# Minibinder mutants against the Korravirus head-to-tail stopper

The target was the head-to-tail stopper from Korravirus.

Target sequence: MLPISFARQTLVRLRPTVIDDHGNKTFDYSNPSKADLKGCIVQPLASSEVSTNRDATFTQYQVQAPTSHEIRDSDHLLYAGKEYQVNGEVQIQPSPSGTMDHLTFVINRWEG

Starting binder sequence: PDFSGVSKRKRRKIRRQLLRQLKEFFRKLVKGNGKKISKKQSRREFRLFKQQFAPQFNKQLRMNLAAAQ

The two are predicted to dock like this:
Amino acid sequence: MLPISFARQTLVRLRPTVIDDHGNKTFDYSNPSKADLKGCIVQPLASSEVSTNRDATFTQYQVQAPTSHEIRDSDHLLYAGKEYQVNGEVQIQPSPSGTMDHLTFVINRWEG
Amino acid sequence: PDFSGVSKRKRRKIRRQLLRQLKEFFRKLVKGNGKKISKKQSRREFRLFKQQFAPQFNKQLRMNLAAAQ
Repeated sequence: MLPISFARQTLVRLRPTVIDDHGNKTFDYSNPSKADLKGCIVQPLASSEVSTNRDATFTQYQVQAPTSHEIRDSDHLLYAGKEYQVNGEVQIQPSPSGTMDHLTFVINRWEG
Repeated sequence: PDFSGVSKRKRRKIRRQLLRQLKEFFRKLVKGNGKKISKKQSRREFRLFKQQFAPQFNKQLRMNLAAAQ
């Protein structure tokens, strides 16, 4: 069992339905649309356990993705059989000529 | 961290494998960004890409060396 390398990974984008209630937008994940996001790099960040009245695990990955993919802060990602949410913003990492522009973002998941 | 338990030949092999994988990601970015570049320009751009990606590359290299030890 090797750490995640720079080998290309495919994530599944789960896009929620947007419900607009008098200008208040909420997200419904009960029947999301799906898209394959091929060619991503996924690197583990940190995990922690938080124990109050029950154990919980917090898992994070750094994702680098081609700019050809459209990913929103509200999307969820399936990776290795588990569902993650985007933590913070999906940002474009620019390059001087634009040749190497790519997306960078963090995904996380609470378990427990 | 000291990776003395991993031979020099093995360390070079691991590094080359990671560079190959990084180059494949680079090629996907070039294609996805709609760029057609010459072989000369590609070598220059990849050199710059490696510099930009150095923190992530070095982190991954340390992880792979630790796994090999």

All structures and effects on binding were computed, not measured.

1. The binder mutation Gln60→Asn made the starting design far more likely to bind, by the model. This second-helix residue kept its hydrogen bond to target Gln43 and its contact with Phe6, but left Ser5 and lay against Ile4 instead of bonding to its backbone. Binder Gln17 also reached target Leu2, and binder Phe25 and Lys28 met target Arg8, so the shorter amide may have let the helices settle differently. This mutant became the running best.

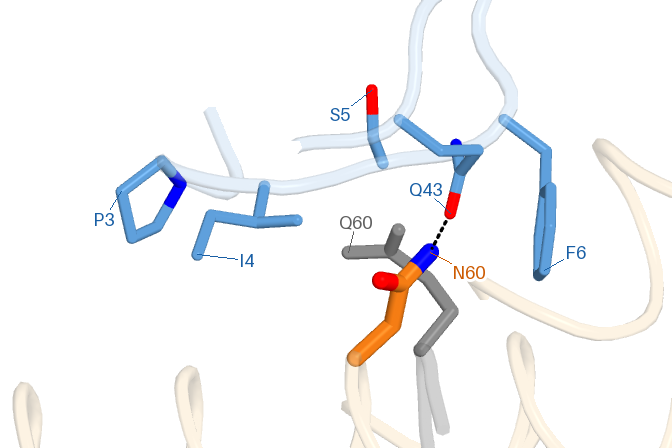
Gln60→Asn, with the old side chain gray, the new one orange, and target residues including Ile4, Phe6 and Gln43 blue. Each close-up shows one of several predicted models, with close polar atoms joined by dashes; the description keeps to bonds found in a majority of the models.

2. Glu45→Asp/Lys59→Arg was predicted to be helpful. In the second helix, Asp45 traded a hydrogen bond to target Ser97 for one to Thr99 and touched Met100, while Arg59 lost the bond to the target's Pro44 backbone. Binder Glu24 gained a salt bridge with target Arg8. Neither mutation could be credited alone, and both were carried forward.

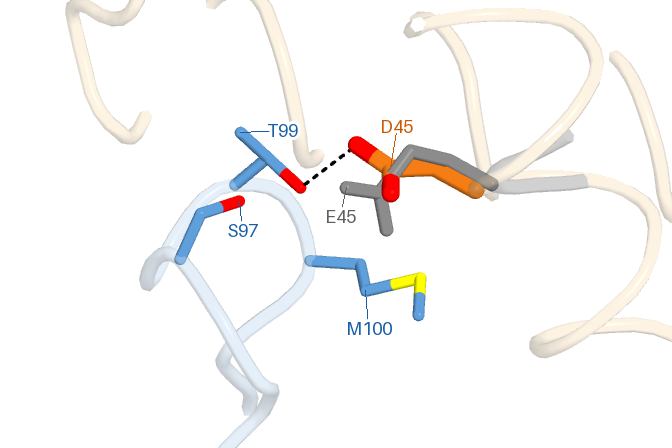
Glu45→Asp beside target Ser97, Thr99 and Met100.

3. Phe25→Leu/Phe53→Tyr left the binder far less likely to bind, by the model, and no reliable complex emerged. The two phenylalanines, one on each helix, had converged on target Ile41 and Gln64. Removing one ring or adding a hydroxyl to the other may have disrupted that cluster.

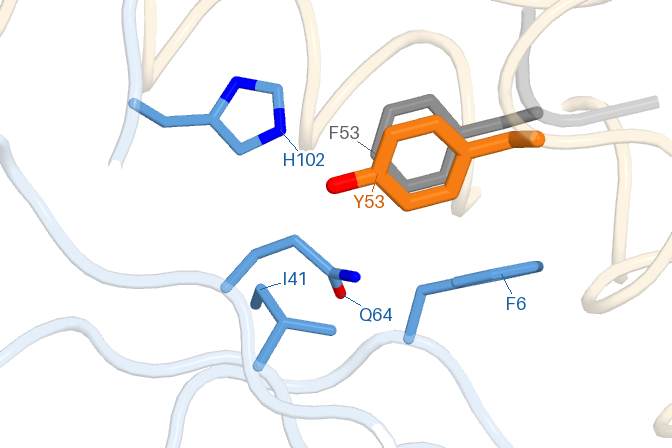
Phe53→Tyr with target Phe6, Ile41, Gln64 and His102.

4. Phe26→Leu/Asp45→Thr was predicted to be harmless, but was not kept. Leu26 preserved the first helix's contact with target Met100, suggesting that a smaller hydrophobic group sufficed. Thr45 lost the hydrogen bond to target Thr99, perhaps offset by a new one from binder Lys35 to the target's Ser97 backbone.

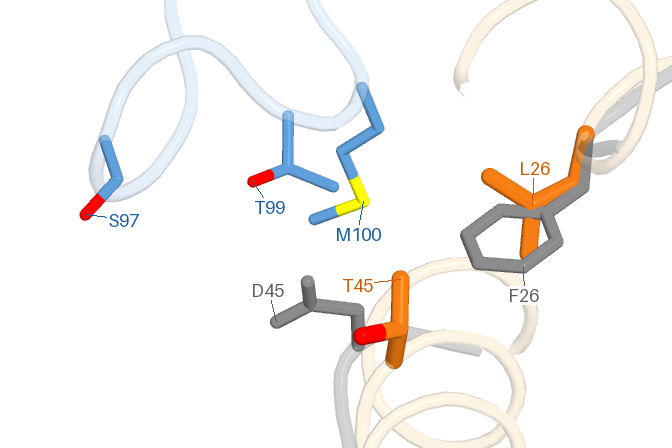
Asp45→Thr and Phe26→Leu near target Ser97, Thr99 and Met100.

5. Phe25→Gln was predicted to be very harmful. Phe25 had rested against target Arg8, Ile41 and Gln64, and without it the binder could not be placed with confidence. This single mutation suggested that a flexible polar amide could not replace the ring's broad nonpolar surface.

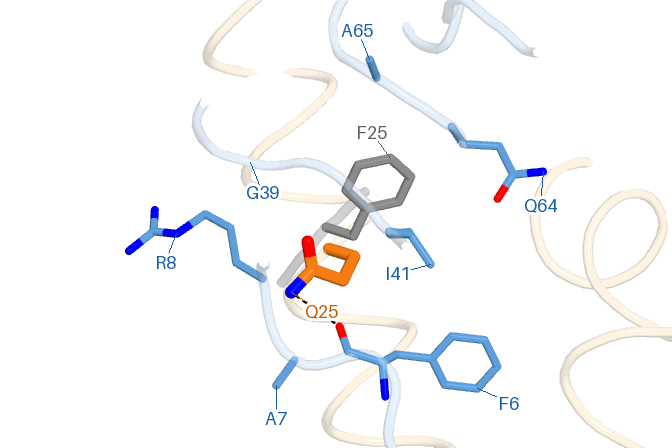
Phe25→Gln among target residues including Arg8, Ile41 and Gln64.

6. With Phe25→Met/Phe49→Tyr, the model found binding far less likely and gave no dependable arrangement. Methionine is hydrophobic but lacks the flat ring that had met target Ile41, while tyrosine added a hydroxyl to a ring that had touched target Met100. Either could have contributed, although the result resembled the earlier losses of Phe25.

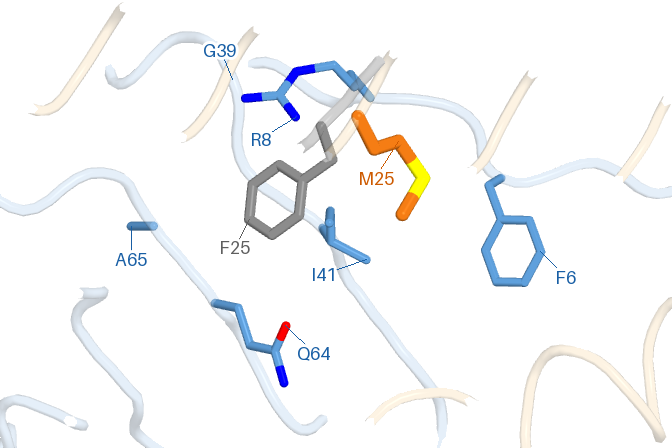
Phe25→Met with target residues including Arg8, Ile41 and Gln64.

7. Phe49→Leu/Asn64→Gln was about as likely to bind as the running best, by the model, and was not adopted. Leu49 still touched target Met100, and Gln64, late in the binder's second helix, kept the hydrogen bond to the target's Ile4 backbone. Conserving each side chain's character apparently sufficed, despite lost contacts with target Leu2.

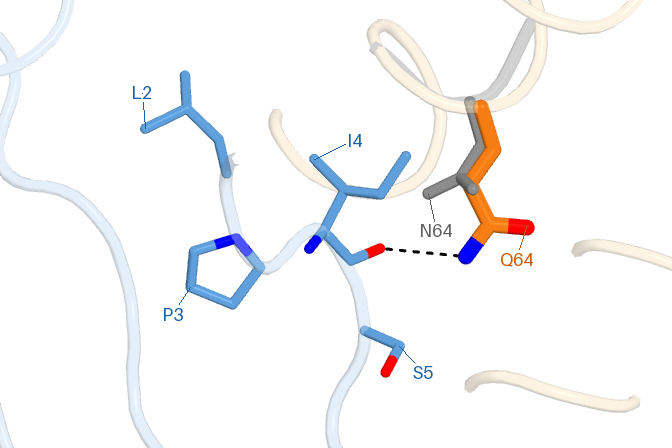
Asn64→Gln beside target Leu2, Pro3, Ile4 and Ser5.

8. The prediction for Arg59→Phe/Asn64→Phe was that it would be very harmful. Phe59 lay against target Pro44, and binder Phe64 against target Pro3 and Ser5, but the hydrogen bond to the target's Ile4 backbone disappeared. So did contacts with target Leu2 and the salt bridge to Arg8. The added nonpolar surface seemingly could not repay these losses.

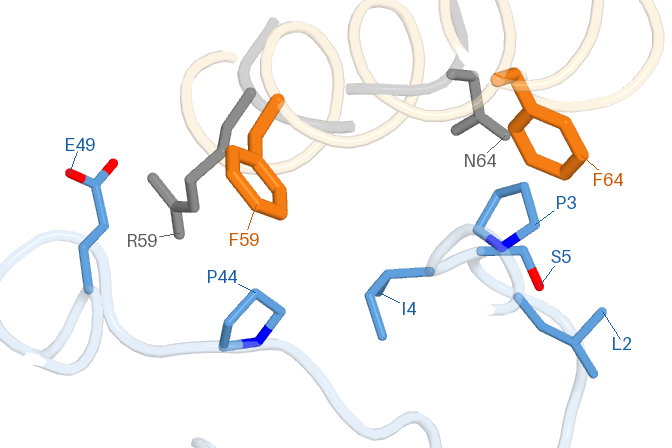
Asn64→Phe and Arg59→Phe with target residues including Pro3, Ile4, Ser5 and Pro44.

9. Leu22→Tyr/Phe49→Ile made binding less likely, by the model. Tyr22, in the first helix, stayed on target Phe6, while binder Ile49 kept target Met100 and added Ser95. Binder Gln56 lost target Phe6, but other contacts formed, so the contacts did not clearly explain the decline.

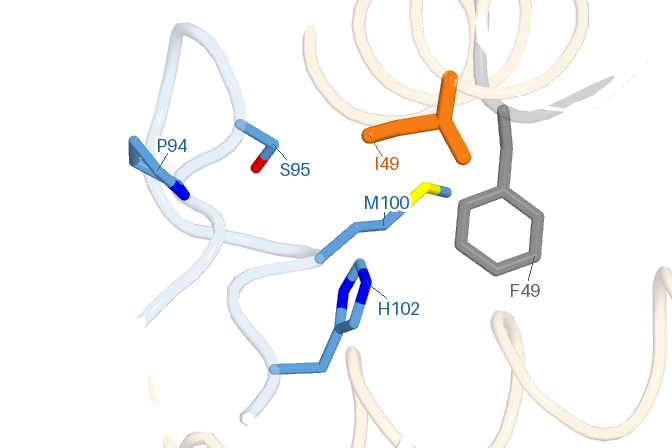
Phe49→Ile near target Pro94, Ser95, Met100 and His102.

10. Lys28→Arg/Leu29→Phe was predicted to be strongly harmful. Arg28 kept a positive charge close to target Arg8. Its first-helix neighbour Phe29 retained target His102 but left Met100 for Gln64, Ala65 and Pro66. The larger ring may have fitted poorly, though its effect was not isolated.

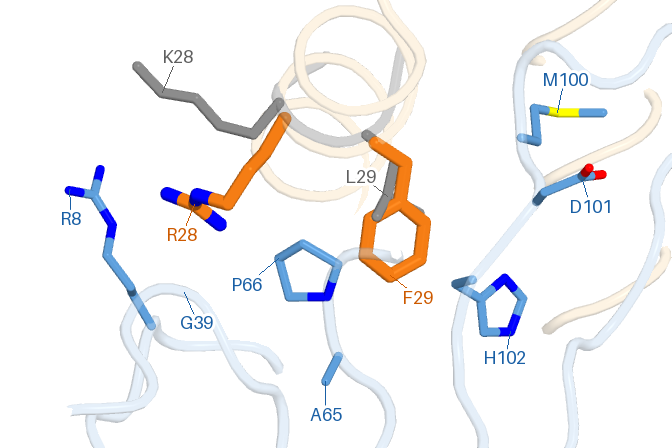
Leu29→Phe and Lys28→Arg with target residues including Arg8, Pro66, Met100 and His102.

11. The Leu22→Phe/Phe53→Ile mutant was far less likely to bind, by the model. Phe22 maintained contact with target Phe6, but binder Ile53 lost target Ile41, Gln64 and His102 and only grazed Phe6. The shorter, branched side chain probably could not span that patch, although added bulk at position 22 may also have mattered.

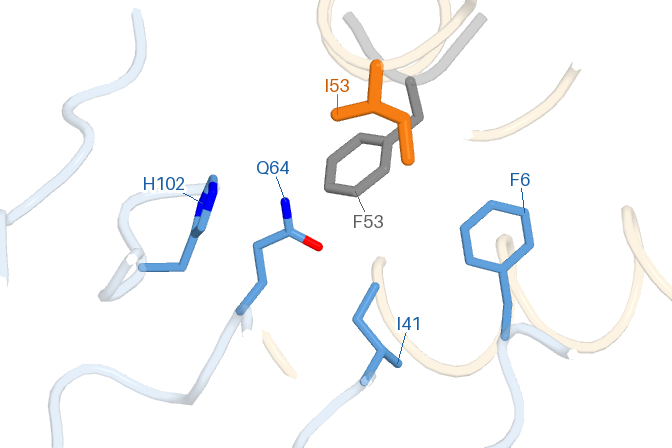
Phe53→Ile beside target Phe6, Ile41, Gln64 and His102.

12. Phe25→Trp/Asn60→Gln was predicted to be harmless, and the running best stood. Trp25 kept target Ile41 and Gln64, reached Ala7, Ala65 and His102, and hydrogen-bonded to the Gly39 backbone. Binder Gln60 still bonded to target Gln43. Because this reversed the first mutation, tryptophan may have offset a cost at position 60.

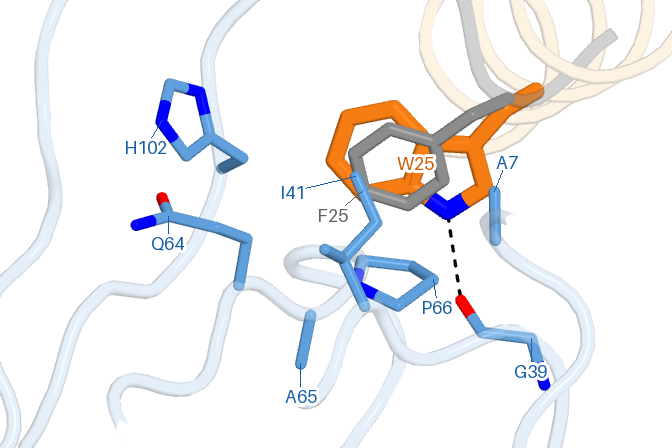
Phe25→Trp among target residues including Gly39, Ile41, Gln64 and His102.

13. Leu29→Glu/Phe53→Tyr was very harmful in the prediction, leaving the binder's position uncertain. Glutamate put a charge where leucine had met target Met100 and His102, and tyrosine added a hydroxyl near target Ile41. Burying either polar group could have been costly.

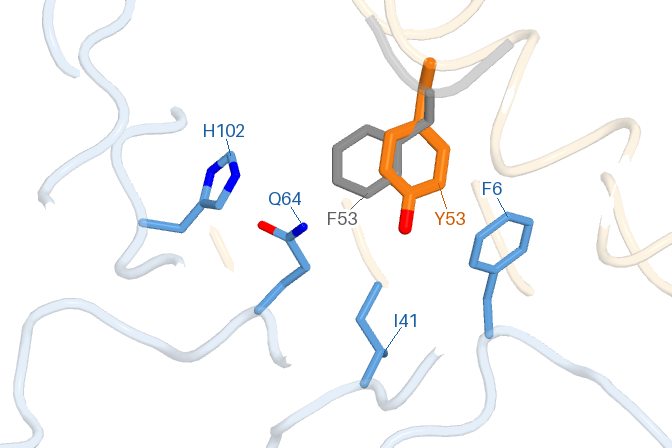
Phe53→Tyr, overlaid on the earlier design's pose, with target Phe6, Ile41, Gln64 and His102.

14. Leu18→Tyr/Val30→Leu made binding much less likely, by the model. In the first helix, Tyr18 gave up target Leu2 and only brushed Ile4 and Phe6, while binder Leu30 stayed against target Thr99. New hydrogen bonds elsewhere did not compensate, possibly because one or both larger side chains fitted poorly.

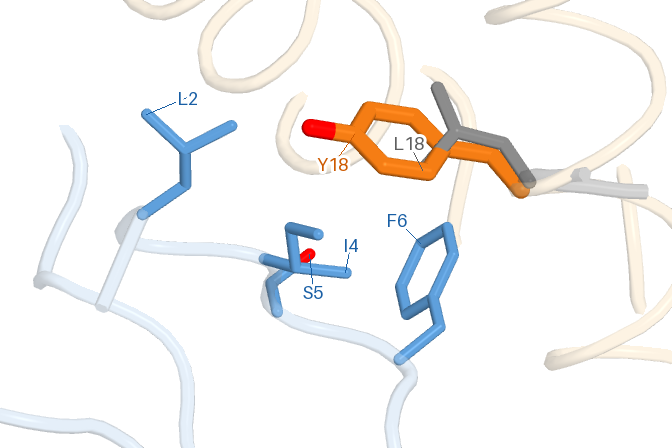
Leu18→Tyr near target Leu2, Ile4, Ser5 and Phe6.

15. Lys23→Leu/Lys28→Asp was predicted to be harmless and was not retained. Position 23 made no lasting target contact in either form. Asp28 replaced the like-charge pairing with target Arg8 by a salt bridge, while binder Phe25 lost contact with that arginine. The contacts did not explain why better-matched charges brought no gain.

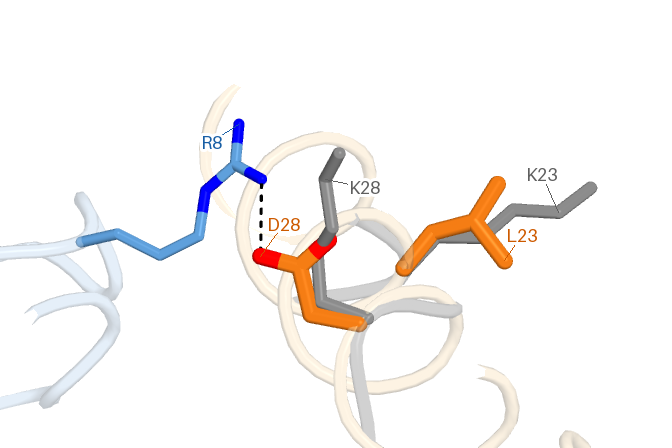
Lys28→Asp and Lys23→Leu with target Arg8.

16. Lys28→Thr/Ile37→Val was more likely to bind, by the model, and became the running best. Thr28 hydrogen-bonded to target Arg8, and Val37, in the binder's connecting loop, settled against target Thr99, which isoleucine had scarcely reached. Binder Val30 gained a backbone hydrogen bond with target Thr99, and binder Asp45 bonded to target Ser97. Relieved repulsion, a closer loop fit or both may have helped.

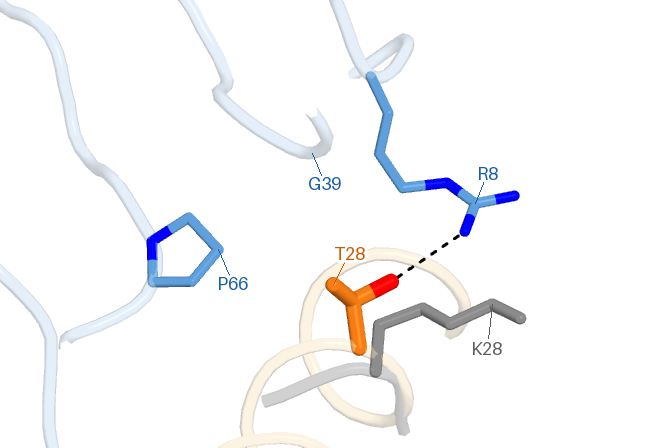
Lys28→Thr beside target Arg8, Gly39 and Pro66.

17. Lys35→Leu/Phe53→Leu was predicted to be harmful. Leu35 preserved the loop's contacts with target Gly98 and Thr99, whereas binder Leu53 lost target Ile41 and His102 and hardly reached Gln64. Loss of the ring was the likelier cause, though it was not tested alone.

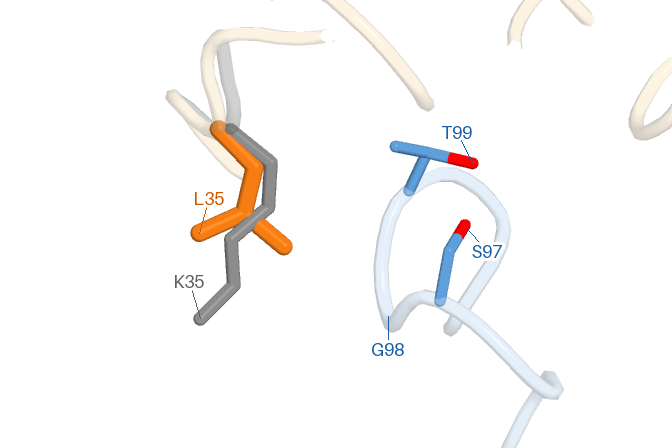
Lys35→Leu near target Ser97, Gly98 and Thr99.

The best design overall was mutant 16, which carried Lys28→Thr/Ile37→Val/Glu45→Asp/Lys59→Arg/Gln60→Asn. By the model, it was far more likely to bind than the starting design, and its interface was predicted with confidence.

Final binder sequence: PDFSGVSKRKRRKIRRQLLRQLKEFFRTLVKGNGKKVSKKQSRRDFRLFKQQFAPQFNRNLRMNLAAAQ

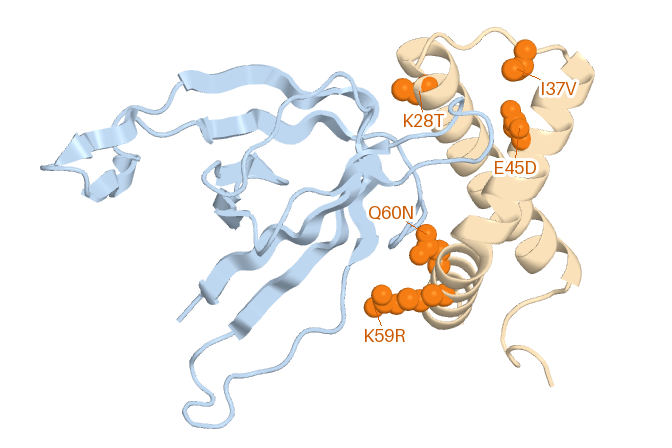
The final complex, with the target pale blue, the binder pale orange and side chains that differ from the start as orange spheres.

The predictions favored aromatic rings at binder positions 25 and 53, against target Ile41 and Gln64: phenylalanine or possibly tryptophan at 25, and phenylalanine at 53. Around them, they favored leucines at 18 and 22 against target Leu2 and Phe6, and leucine at 29 against target Met100 and His102. Binder positions 26 and 49 accepted phenylalanine or leucine beside target Met100.

Among polar contacts, the predictions favored binder Asn60 at target Gln43 and an amide at binder position 64 for the target's Ile4 backbone. The best design also faced target Arg8 with Glu24 and Thr28, and held the target loop around Thr99 with binder Val30, Asn33, Lys35, Val37 and Asp45.

The predictions disfavored losing the ring at binder position 25 and replacing Phe53. They also disfavored charge or extra bulk at 29, and aromatic residues at 18, 22, 59 and 64. Only the warning at position 25 rested on an isolated mutation; the others were inferred from pairs.